# Covering a Strand-and-Loop Face: A Nanobody on a DUF4377 Domain

The surface in question is a patch of β-strands flanked by loops. Its strands offer hydrophobic and aromatic side chains beside an arginine and a glutamate, and one neighboring loop is rich in serine and other polar residues. It belongs to a DUF4377 domain-containing protein from *Dysgonomonas*, and the binder laid over it is a nanobody, a single antibody domain that makes contact mainly through three loops, CDR1 to CDR3. Every pose and every verdict below is a prediction model's reading of the interface, not a laboratory measurement.

Target sequence: MHKSILALLGIILFLGSCTNNKNVERLTVASDYGACVGVVPQKCLWIKAEGSDQWEFWYSDIEGFNYEPGYEYVLEVKRESVALPAADQSSIKYVLEKVISKTRKQSEGLPM

Starting nanobody: EVQLVESGGGLVQAGGSLRLSCVASGITLSPYEHAWYRQPPGNERDWVATISGFFTDYADSVKGRFTVSRDNAKNTLYLQMNSLEPEDTATYYCWDGVRKIWGQGTLVTVSS

This is the structural model for those sequences.
């Protein structure tokens, strides 16, 4: 007579899957620039932050991003703190982490 | 005409608290980059804290003691300063990152 007792081999190895970086943000970038005013009148990207339905002007550079009008992008962008920023300088640097998508289309609902 | 007007500075004993205000006119604070800087007597203007959208960041010397926030309905930026130390003595300035405009400053003096 045999009783099959299944010994459950519970080997739970740490897979250090560090995926969620709090400093990384998903942004949608519109297919056209907008006319904005920073220090002087200029062109700005239009962006939607993840979870927002509203286009907002984007005044910062995104390092490593080569924008082409006529495409709507979804990006992952990392925020990096600037150590000891000089007066009159941004304390935030934005770095392109990944292009999620680049789609030839005209973005809808851009403000005038 | 864009203006930033700081208030709330004064004399306070070490261990005390103050809340600084910066009222903006001619611009909308949310969601754009704004910051607090401070200039200790005889020194350069140093970065203190930044807010942009819901992102906040702080200089190491104030982290855990200072909190930057804003009230969009009042178009007002705040700096809550707790556990003040004599080394926090400075003129505090708010800064608009879009137009690169400074307020007039408000003096904070922390006595030992």

Numbering runs straight along each chain, so the nanobody's numbers may differ from antibody schemes. In the starting model, CDR1 residues Y32 and E33 hydrogen-bond to the target's E56 and to its S90 and S91. In CDR2, T50 bonds to S91, D57 bonds to S81, and F55 lies against R79 and I92. In CDR3, W95 meets D88, Q89 and S90, while R99 reaches V37 and G38. Below, "the template" is the best design so far, and each mutant is compared with it.

## 1. G53→W + R99→N

This mutant puts a large aromatic in CDR2 and a short amide in CDR3. The complex between the target and the G53→W + R99→N variant is predicted to bind much less tightly than the template, which stays as it was. In the template, G53 has no lasting contact, while the side chain of R99 hydrogen-bonds to the backbone of the target's V37 and lies against V37 and G38. The mutant's model places neither new residue reliably. Asparagine is shorter than arginine and uncharged, so it may not replace that reach, though two swaps arrive together here.

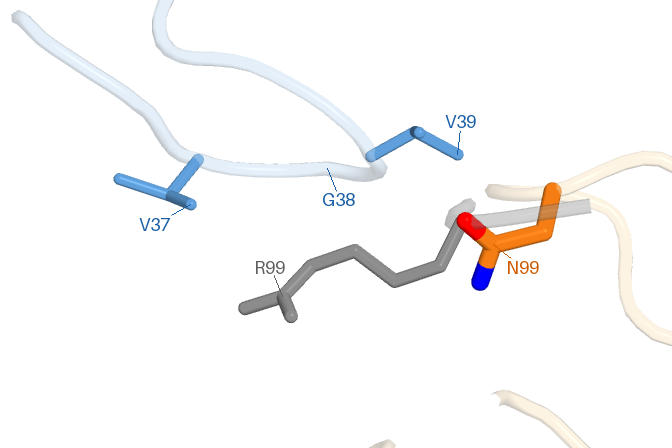
R99→N in the nanobody's CDR3, near target residues V37, G38 and V39, with the old side chain gray, the new one orange and the target blue. Dashes in these pictures mark polar contacts in a single prediction; the description keeps to bonds found in a majority of the models.

## 2. D57→E + G97→Y + R99→N

Here an acid in CDR2 gains length, a glycine in CDR3 becomes tyrosine, and R99 again becomes asparagine. Computed scoring of D57→E + G97→Y + R99→N against the target places it far below the template, which is kept. D57 starts with a hydrogen bond to the target's S81, G97 with no steady partner, and R99 with its hold on V37 and G38. None of the three replacements settles into a dependable position. The loss of arginine may again matter, but this mutant alone cannot separate the swaps.

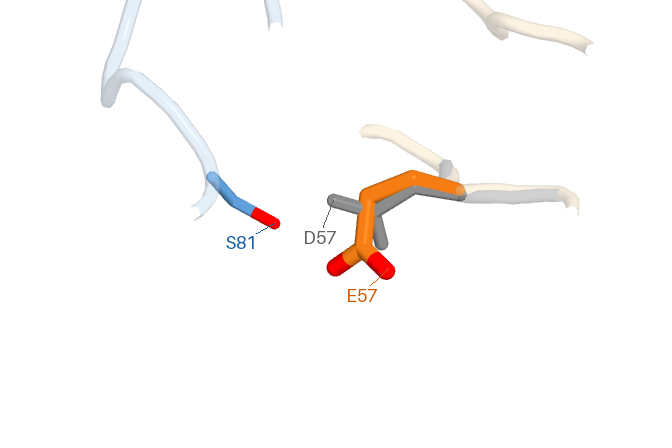
D57→E laid onto the earlier design's pose, with target residue S81.

## 3. R99→W + K100→M

Two neighboring basic residues in CDR3 become hydrophobic ones. The predicted annotation for R99→W + K100→M is strongly affinity-reducing, and the template is unchanged. R99 serves V37 and G38, and K100 rests against the target's V39. The model offers no trustworthy placement for W99 or M100. Tryptophan is bulky but lacks arginine's flexible, charged chain, which may be why size alone does not compensate; the share owed to K100 is unknown.

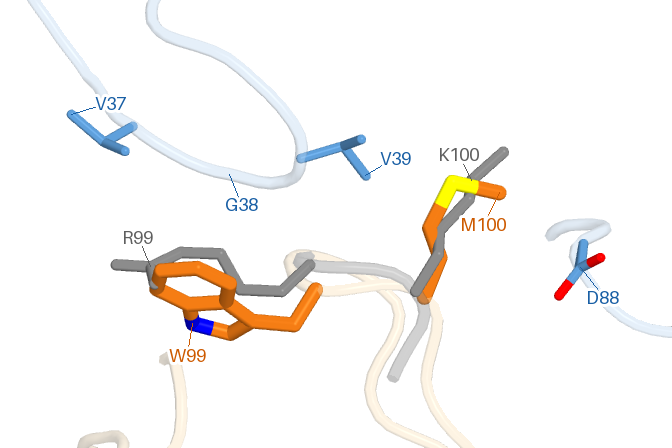
R99→W and K100→M in CDR3, with target residues V37, G38, V39 and D88.

## 4. D57→G

A single swap removes the whole side chain at CDR2 position 57. The complex between the target and the D57→G variant is predicted to bind less tightly than the template, so the aspartate remains. D57 hydrogen-bonds to the target's S81; G57 has no lasting contact at all. With no side chain, glycine cannot make that bond, and its loss is the likeliest reason for the drop.

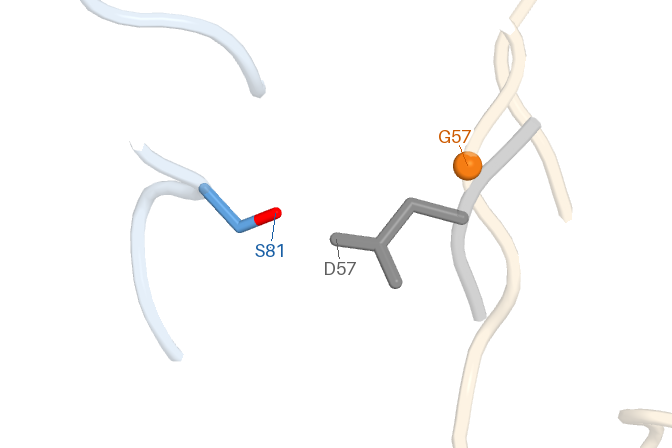
D57→G in CDR2, with target residue S81.

## 5. F54→L

One hydrophobic residue in CDR2 replaces another, aromatic for aliphatic. Computed scoring of F54→L against the target places it level with the template, and the swap is not carried forward. Neither F54 nor L54 has a steady partner on the target. A position that touches nothing firmly would be expected to tolerate such a change.

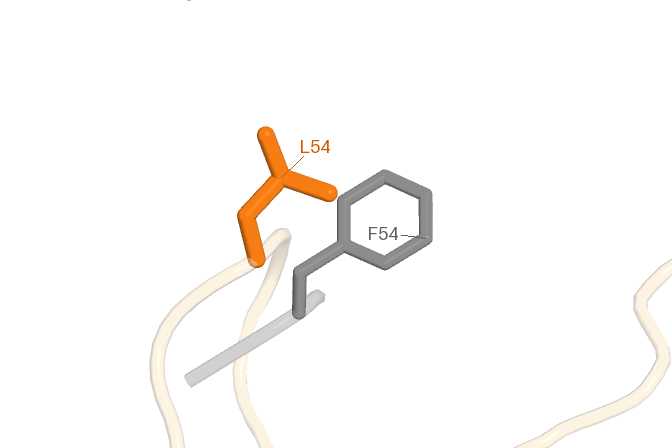
F54→L in CDR2, where no target residue is close enough to be drawn.

## 6. E33→L

In CDR1, an acid gives way to a hydrophobic residue of moderate size. The predicted annotation for E33→L is strongly affinity-reducing, and the template keeps its glutamate. E33 hydrogen-bonds to the target's S90 and S91, including the backbone of S91, and also lies against S90 and I92. The pose of L33 is too uncertain to read. Leucine cannot hydrogen-bond through its side chain, so it probably leaves these polar partners unsatisfied.

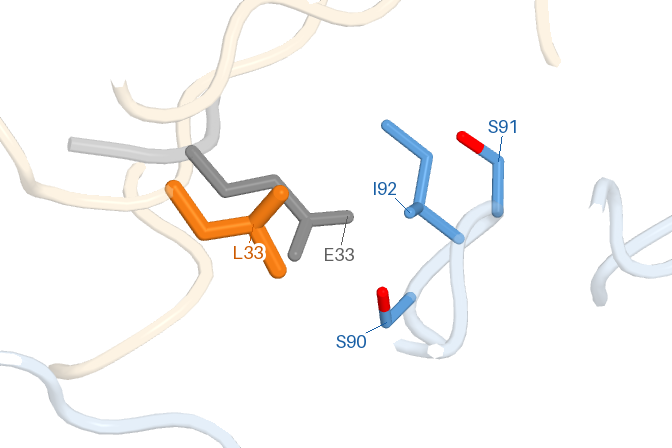
E33→L in CDR1, with target residues S90, S91 and I92.

## 7. Y32→V + W95→Y + V98→L

This mutant trims an aromatic in CDR1, exchanges one aromatic for another in CDR3, and slightly enlarges a CDR3 aliphatic. The complex between the target and the Y32→V + W95→Y + V98→L variant is predicted to bind much less tightly than the template, which stands. Y32 bonds to the target's E56 and rests on Y59, V98 also lies on Y59, and W95 bonds to D88 while covering D88, Q89 and S90. All three new residues are modelled without confidence. Valine has neither the ring nor the hydroxyl of tyrosine, a plausible cost, but the blame cannot be divided.

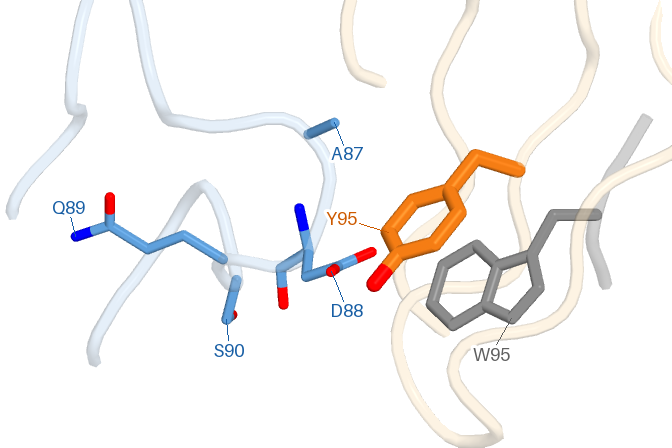
W95→Y in CDR3, with target residues A87, D88, Q89 and S90.

## 8. P31→T + R99→N

A CDR1 proline becomes threonine, and R99 once more becomes asparagine. Computed scoring of P31→T + R99→N against the target places it below the template, which continues unaltered. P31 sits against the target's E56, and R99 holds V37 and G38. Neither T31 nor N99 has a position that can be relied on. The missing arginine chain is again a reasonable suspect, with the effect of T31 unresolved.

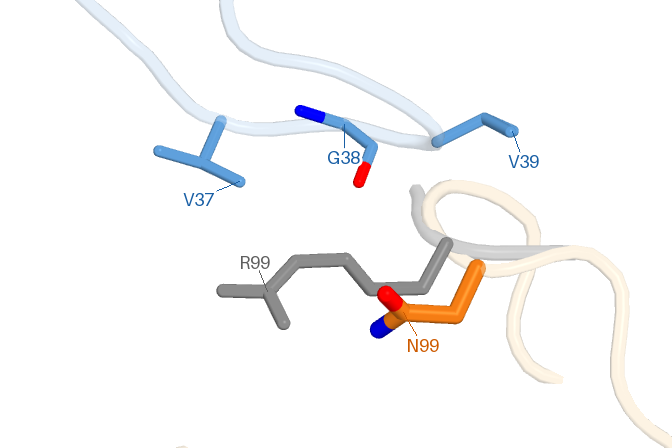
R99→N in CDR3, paired with P31→T, with target residues V37, G38 and V39.

## 9. T50→I + S52→L + W95→F

Two small polar residues in CDR2 become aliphatic, and the CDR3 tryptophan becomes phenylalanine. The predicted annotation for T50→I + S52→L + W95→F is strongly affinity-reducing, and the template is retained. T50 hydrogen-bonds to the target's S91 and lies on I92, S52 only grazes I92 and Y94, and W95 bonds to D88. The replacements have no well-defined pose. Isoleucine and phenylalanine cannot hydrogen-bond through their side chains, so two polar links may be lost together.

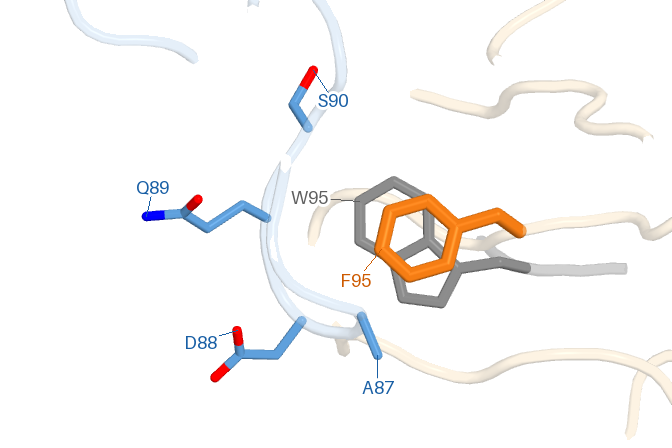
W95→F in CDR3, with target residues A87, D88, Q89 and S90.

## 10. P31→S + S52→T

Both swaps are small: proline to serine in CDR1, and serine to threonine in CDR2. The complex between the target and the P31→S + S52→T variant is predicted to bind as tightly as the template, and neither swap is carried forward. S31 exchanges proline's packing on the target's E56 for a hydrogen bond to it, while T52 only brushes Y94. Elsewhere, Y32 drops its bond to E56 and bonds to S60 instead, Y37 comes to rest on P85, and R99 loses its bond to the backbone of V37. These gains and losses may roughly cancel.

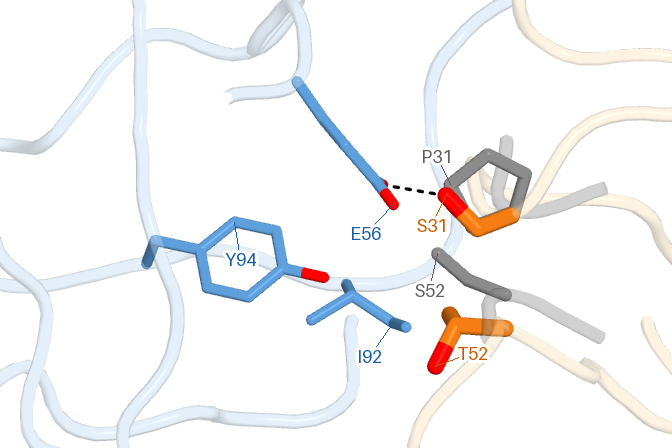
P31→S and S52→T, with target residues E56, I92 and Y94.

## 11. G53→W + F54→L

Adjacent CDR2 residues change, glycine to tryptophan and phenylalanine to leucine. Computed scoring of G53→W + F54→L against the target places it above the template, so both swaps are carried forward. G53 touched nothing steadily; W53 lies across the target's I47, A49, E56 and W58. L54, like F54 before it, has no lasting contact. The broad aromatic surface of W53 probably supplies the gain, since F54→L alone was predicted neutral, though G53→W has not been tested alone.

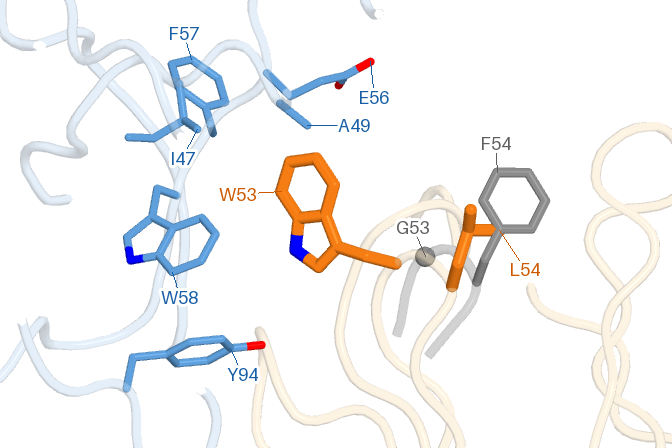
G53→W and F54→L in CDR2, with target residues I47, A49, E56, F57, W58 and Y94.

## 12. R99→N

The asparagine swap now stands alone, on a template carrying W53 and L54. The predicted annotation for R99→N is strongly affinity-reducing, and the arginine stays. In this template, R99 hydrogen-bonds to the backbone of both V37 and G38 on the target and packs on the same pair. N99 cannot be placed with any certainty. With no other swap to share the blame, the result suggests that a short, neutral amide is a poor stand-in for arginine's long, charged chain.

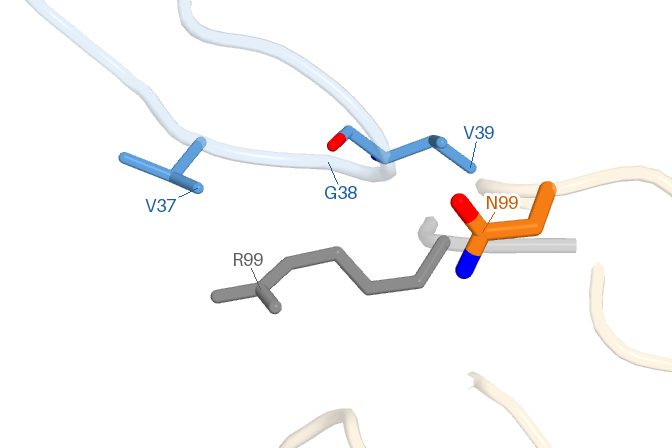
R99→N in CDR3, with target residues V37, G38 and V39.

## 13. T50→N + W95→L + R99→F

One CDR2 residue and two CDR3 residues change at once. The complex between the target and the T50→N + W95→L + R99→F variant is predicted to bind much less tightly than the template, which does not change. T50 bonds to the target's S91, W95 to D88, and R99 to the backbone of V37 and G38. The model is unsure where any of the new side chains goes. Phenylalanine lacks arginine's charge and hydrogen-bonding ability, and leucine lacks tryptophan's aromatic ring, so either change could contribute.

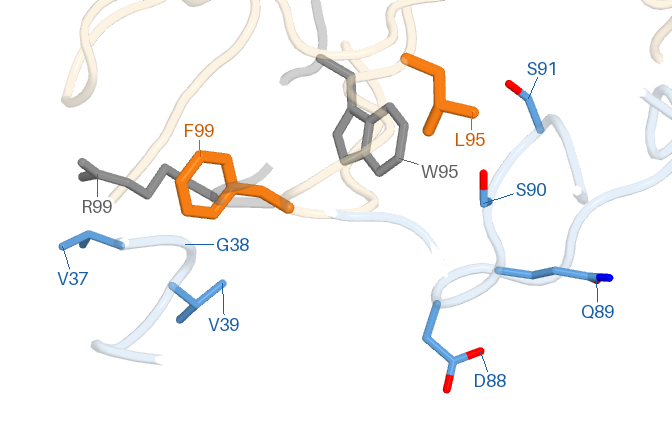
R99→F and W95→L in CDR3, with target residues V37, G38, V39, D88, Q89, S90 and S91.

## 14. Y32→F + F55→Y + D57→T

A hydroxyl leaves CDR1, another arrives in CDR2, and an acid becomes threonine. Computed scoring of Y32→F + F55→Y + D57→T against the target places it far below the template, which remains in use. Y32 bonds to the target's E56 and lies on F57 and Y59, F55 covers R79 and I92, and D57 bonds to S81. No replacement has a clear modelled position. F32 loses the hydroxyl and T57 loses the negative charge, either of which may hurt, but the three effects stay entangled.

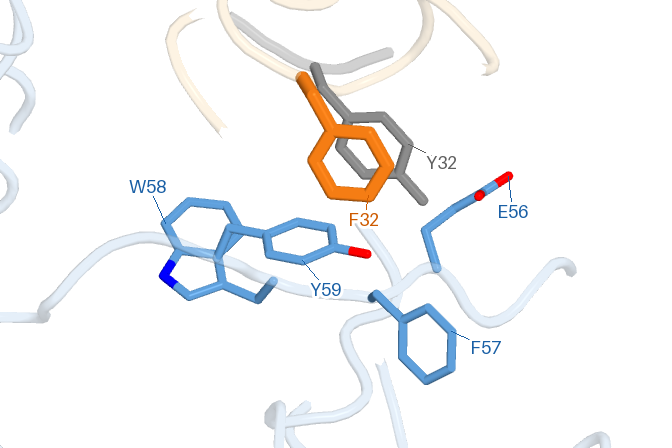
Y32→F laid onto the earlier design's pose, with target residues E56, F57, W58 and Y59.

## 15. E33→N

This time the CDR1 acid becomes a shorter, neutral, still polar residue. The predicted annotation for E33→N is strongly affinity-reducing, and glutamate is kept. E33 bonds to the target's S90 and to the backbone of S91, and it packs on S90. N33 has no dependable placement. Since asparagine can still hydrogen-bond, polarity alone seems insufficient here; glutamate's extra length and charge may both count.

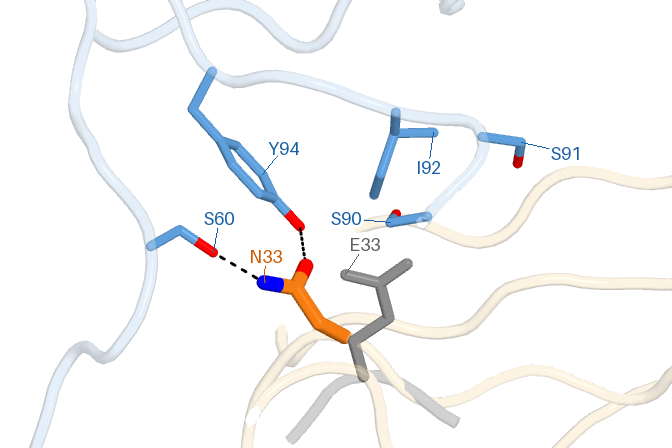
E33→N in CDR1, with target residues S60, S90, S91, I92 and Y94.

## 16. H34→L + D57→E + G97→Y

One residue changes in each CDR: histidine to leucine, aspartate to glutamate, and glycine to tyrosine. The complex between the target and the H34→L + D57→E + G97→Y variant is predicted to bind more tightly than the template, and all three swaps join it. E57 gives up the bond to the target's S81 for a salt bridge with R79 and packing on I92. Y97 lies on Q89 and S90, where G97 had no steady contact, while residue 34 has none before or after. The pose also shifts: Y32 gains W58 and S60, but P31 loses E56 and E33 loses its packing on S90. The new charge pairing and aromatic cover probably help, though their shares are unknown.

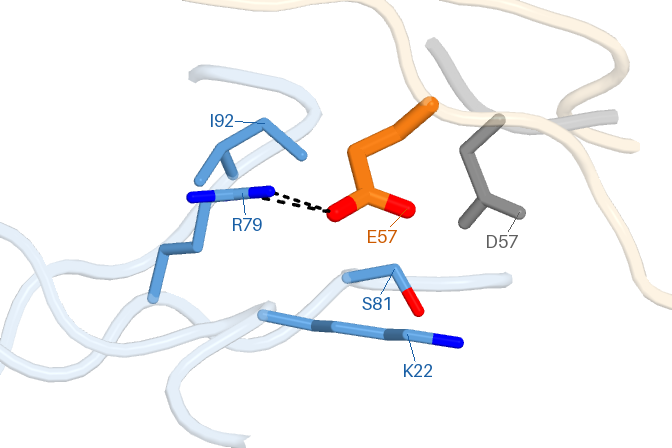
D57→E in CDR2, with target residues K22, R79, S81 and I92.

## 17. S52→T

A single methyl group is added in CDR2. Computed scoring of S52→T against the target places it above the template, and the threonine is adopted. S52 has no steady partner in this template, and T52 only skims the target's Y94. Elsewhere, E33 recovers its packing on S90, while L54 gives up contacts with L27 and A49. Such modest changes do not clearly explain the gain.

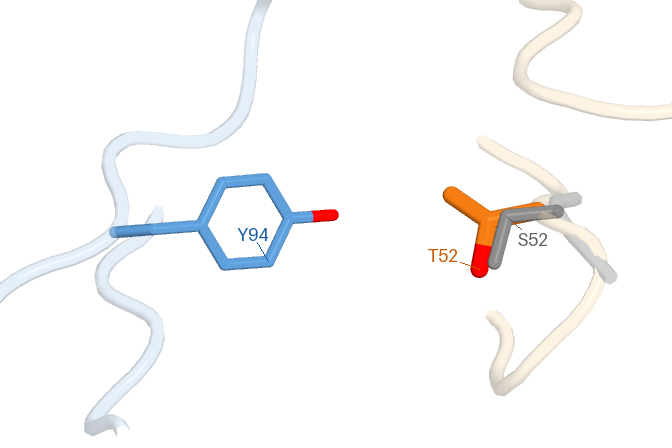
S52→T in CDR2, with target residue Y94.

## The design that emerges

The last template is the best design overall, and it is predicted to bind far more tightly than the starting nanobody. It carries H34→L, S52→T, G53→W, F54→L, D57→E and G97→Y.

Final nanobody: EVQLVESGGGLVQAGGSLRLSCVASGITLSPYELAWYRQPPGNERDWVATITWLFTEYADSVKGRFTVSRDNAKNTLYLQMNSLEPEDTATYYCWDYVRKIWGQGTLVTVSS

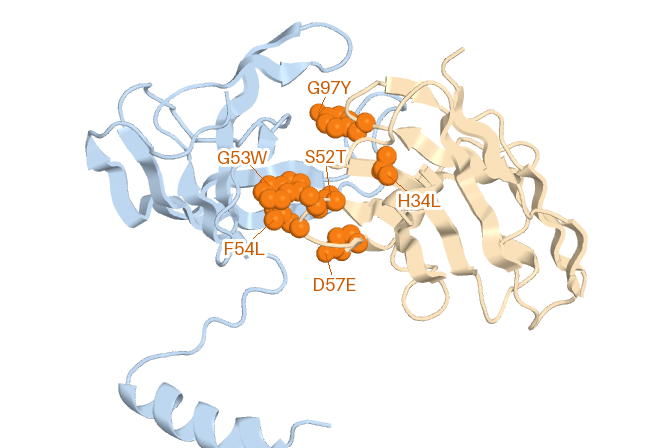
The whole final complex, target pale blue and nanobody pale orange, with the side chains that differ from the start as orange spheres.

## What this target wants from a binder

The predictions favor an acid at the center of CDR1. E33 faces the target's S90 and S91, and both leucine and asparagine are predicted to be costly there, so length, charge and hydrogen bonding all seem worth keeping. Beside it, Y32 offers a ring and a hydroxyl to W58, Y59 and S60. Valine and phenylalanine appear only in losing combinations, so keeping tyrosine is prudent rather than proven.

In CDR2, they favor a broad aromatic at position 53, over I47, A49, E56 and W58, and an acid at 57. Glycine at 57 is predicted to weaken binding, while glutamate, which can pair with R79, appears in a successful combination. T50 and F55 are best left alone, since their replacements were tried only alongside other losing swaps. Threonine at 52 is favored in the final setting but was neutral earlier, when paired with P31→S.

In CDR3, R99 is the residue to protect. Asparagine is predicted to be harmful there even alone, and tryptophan and phenylalanine fare badly in company, which points to a long, flexible, charged chain beside V37 and G38. W95 deserves similar caution near D88, although its replacements were never isolated. Tyrosine at 97 looks useful over Q89 and S90, with its credit still shared. Above all, the predictions favor filling unused space with aromatic surface while avoiding the loss of the charged and polar anchors around it.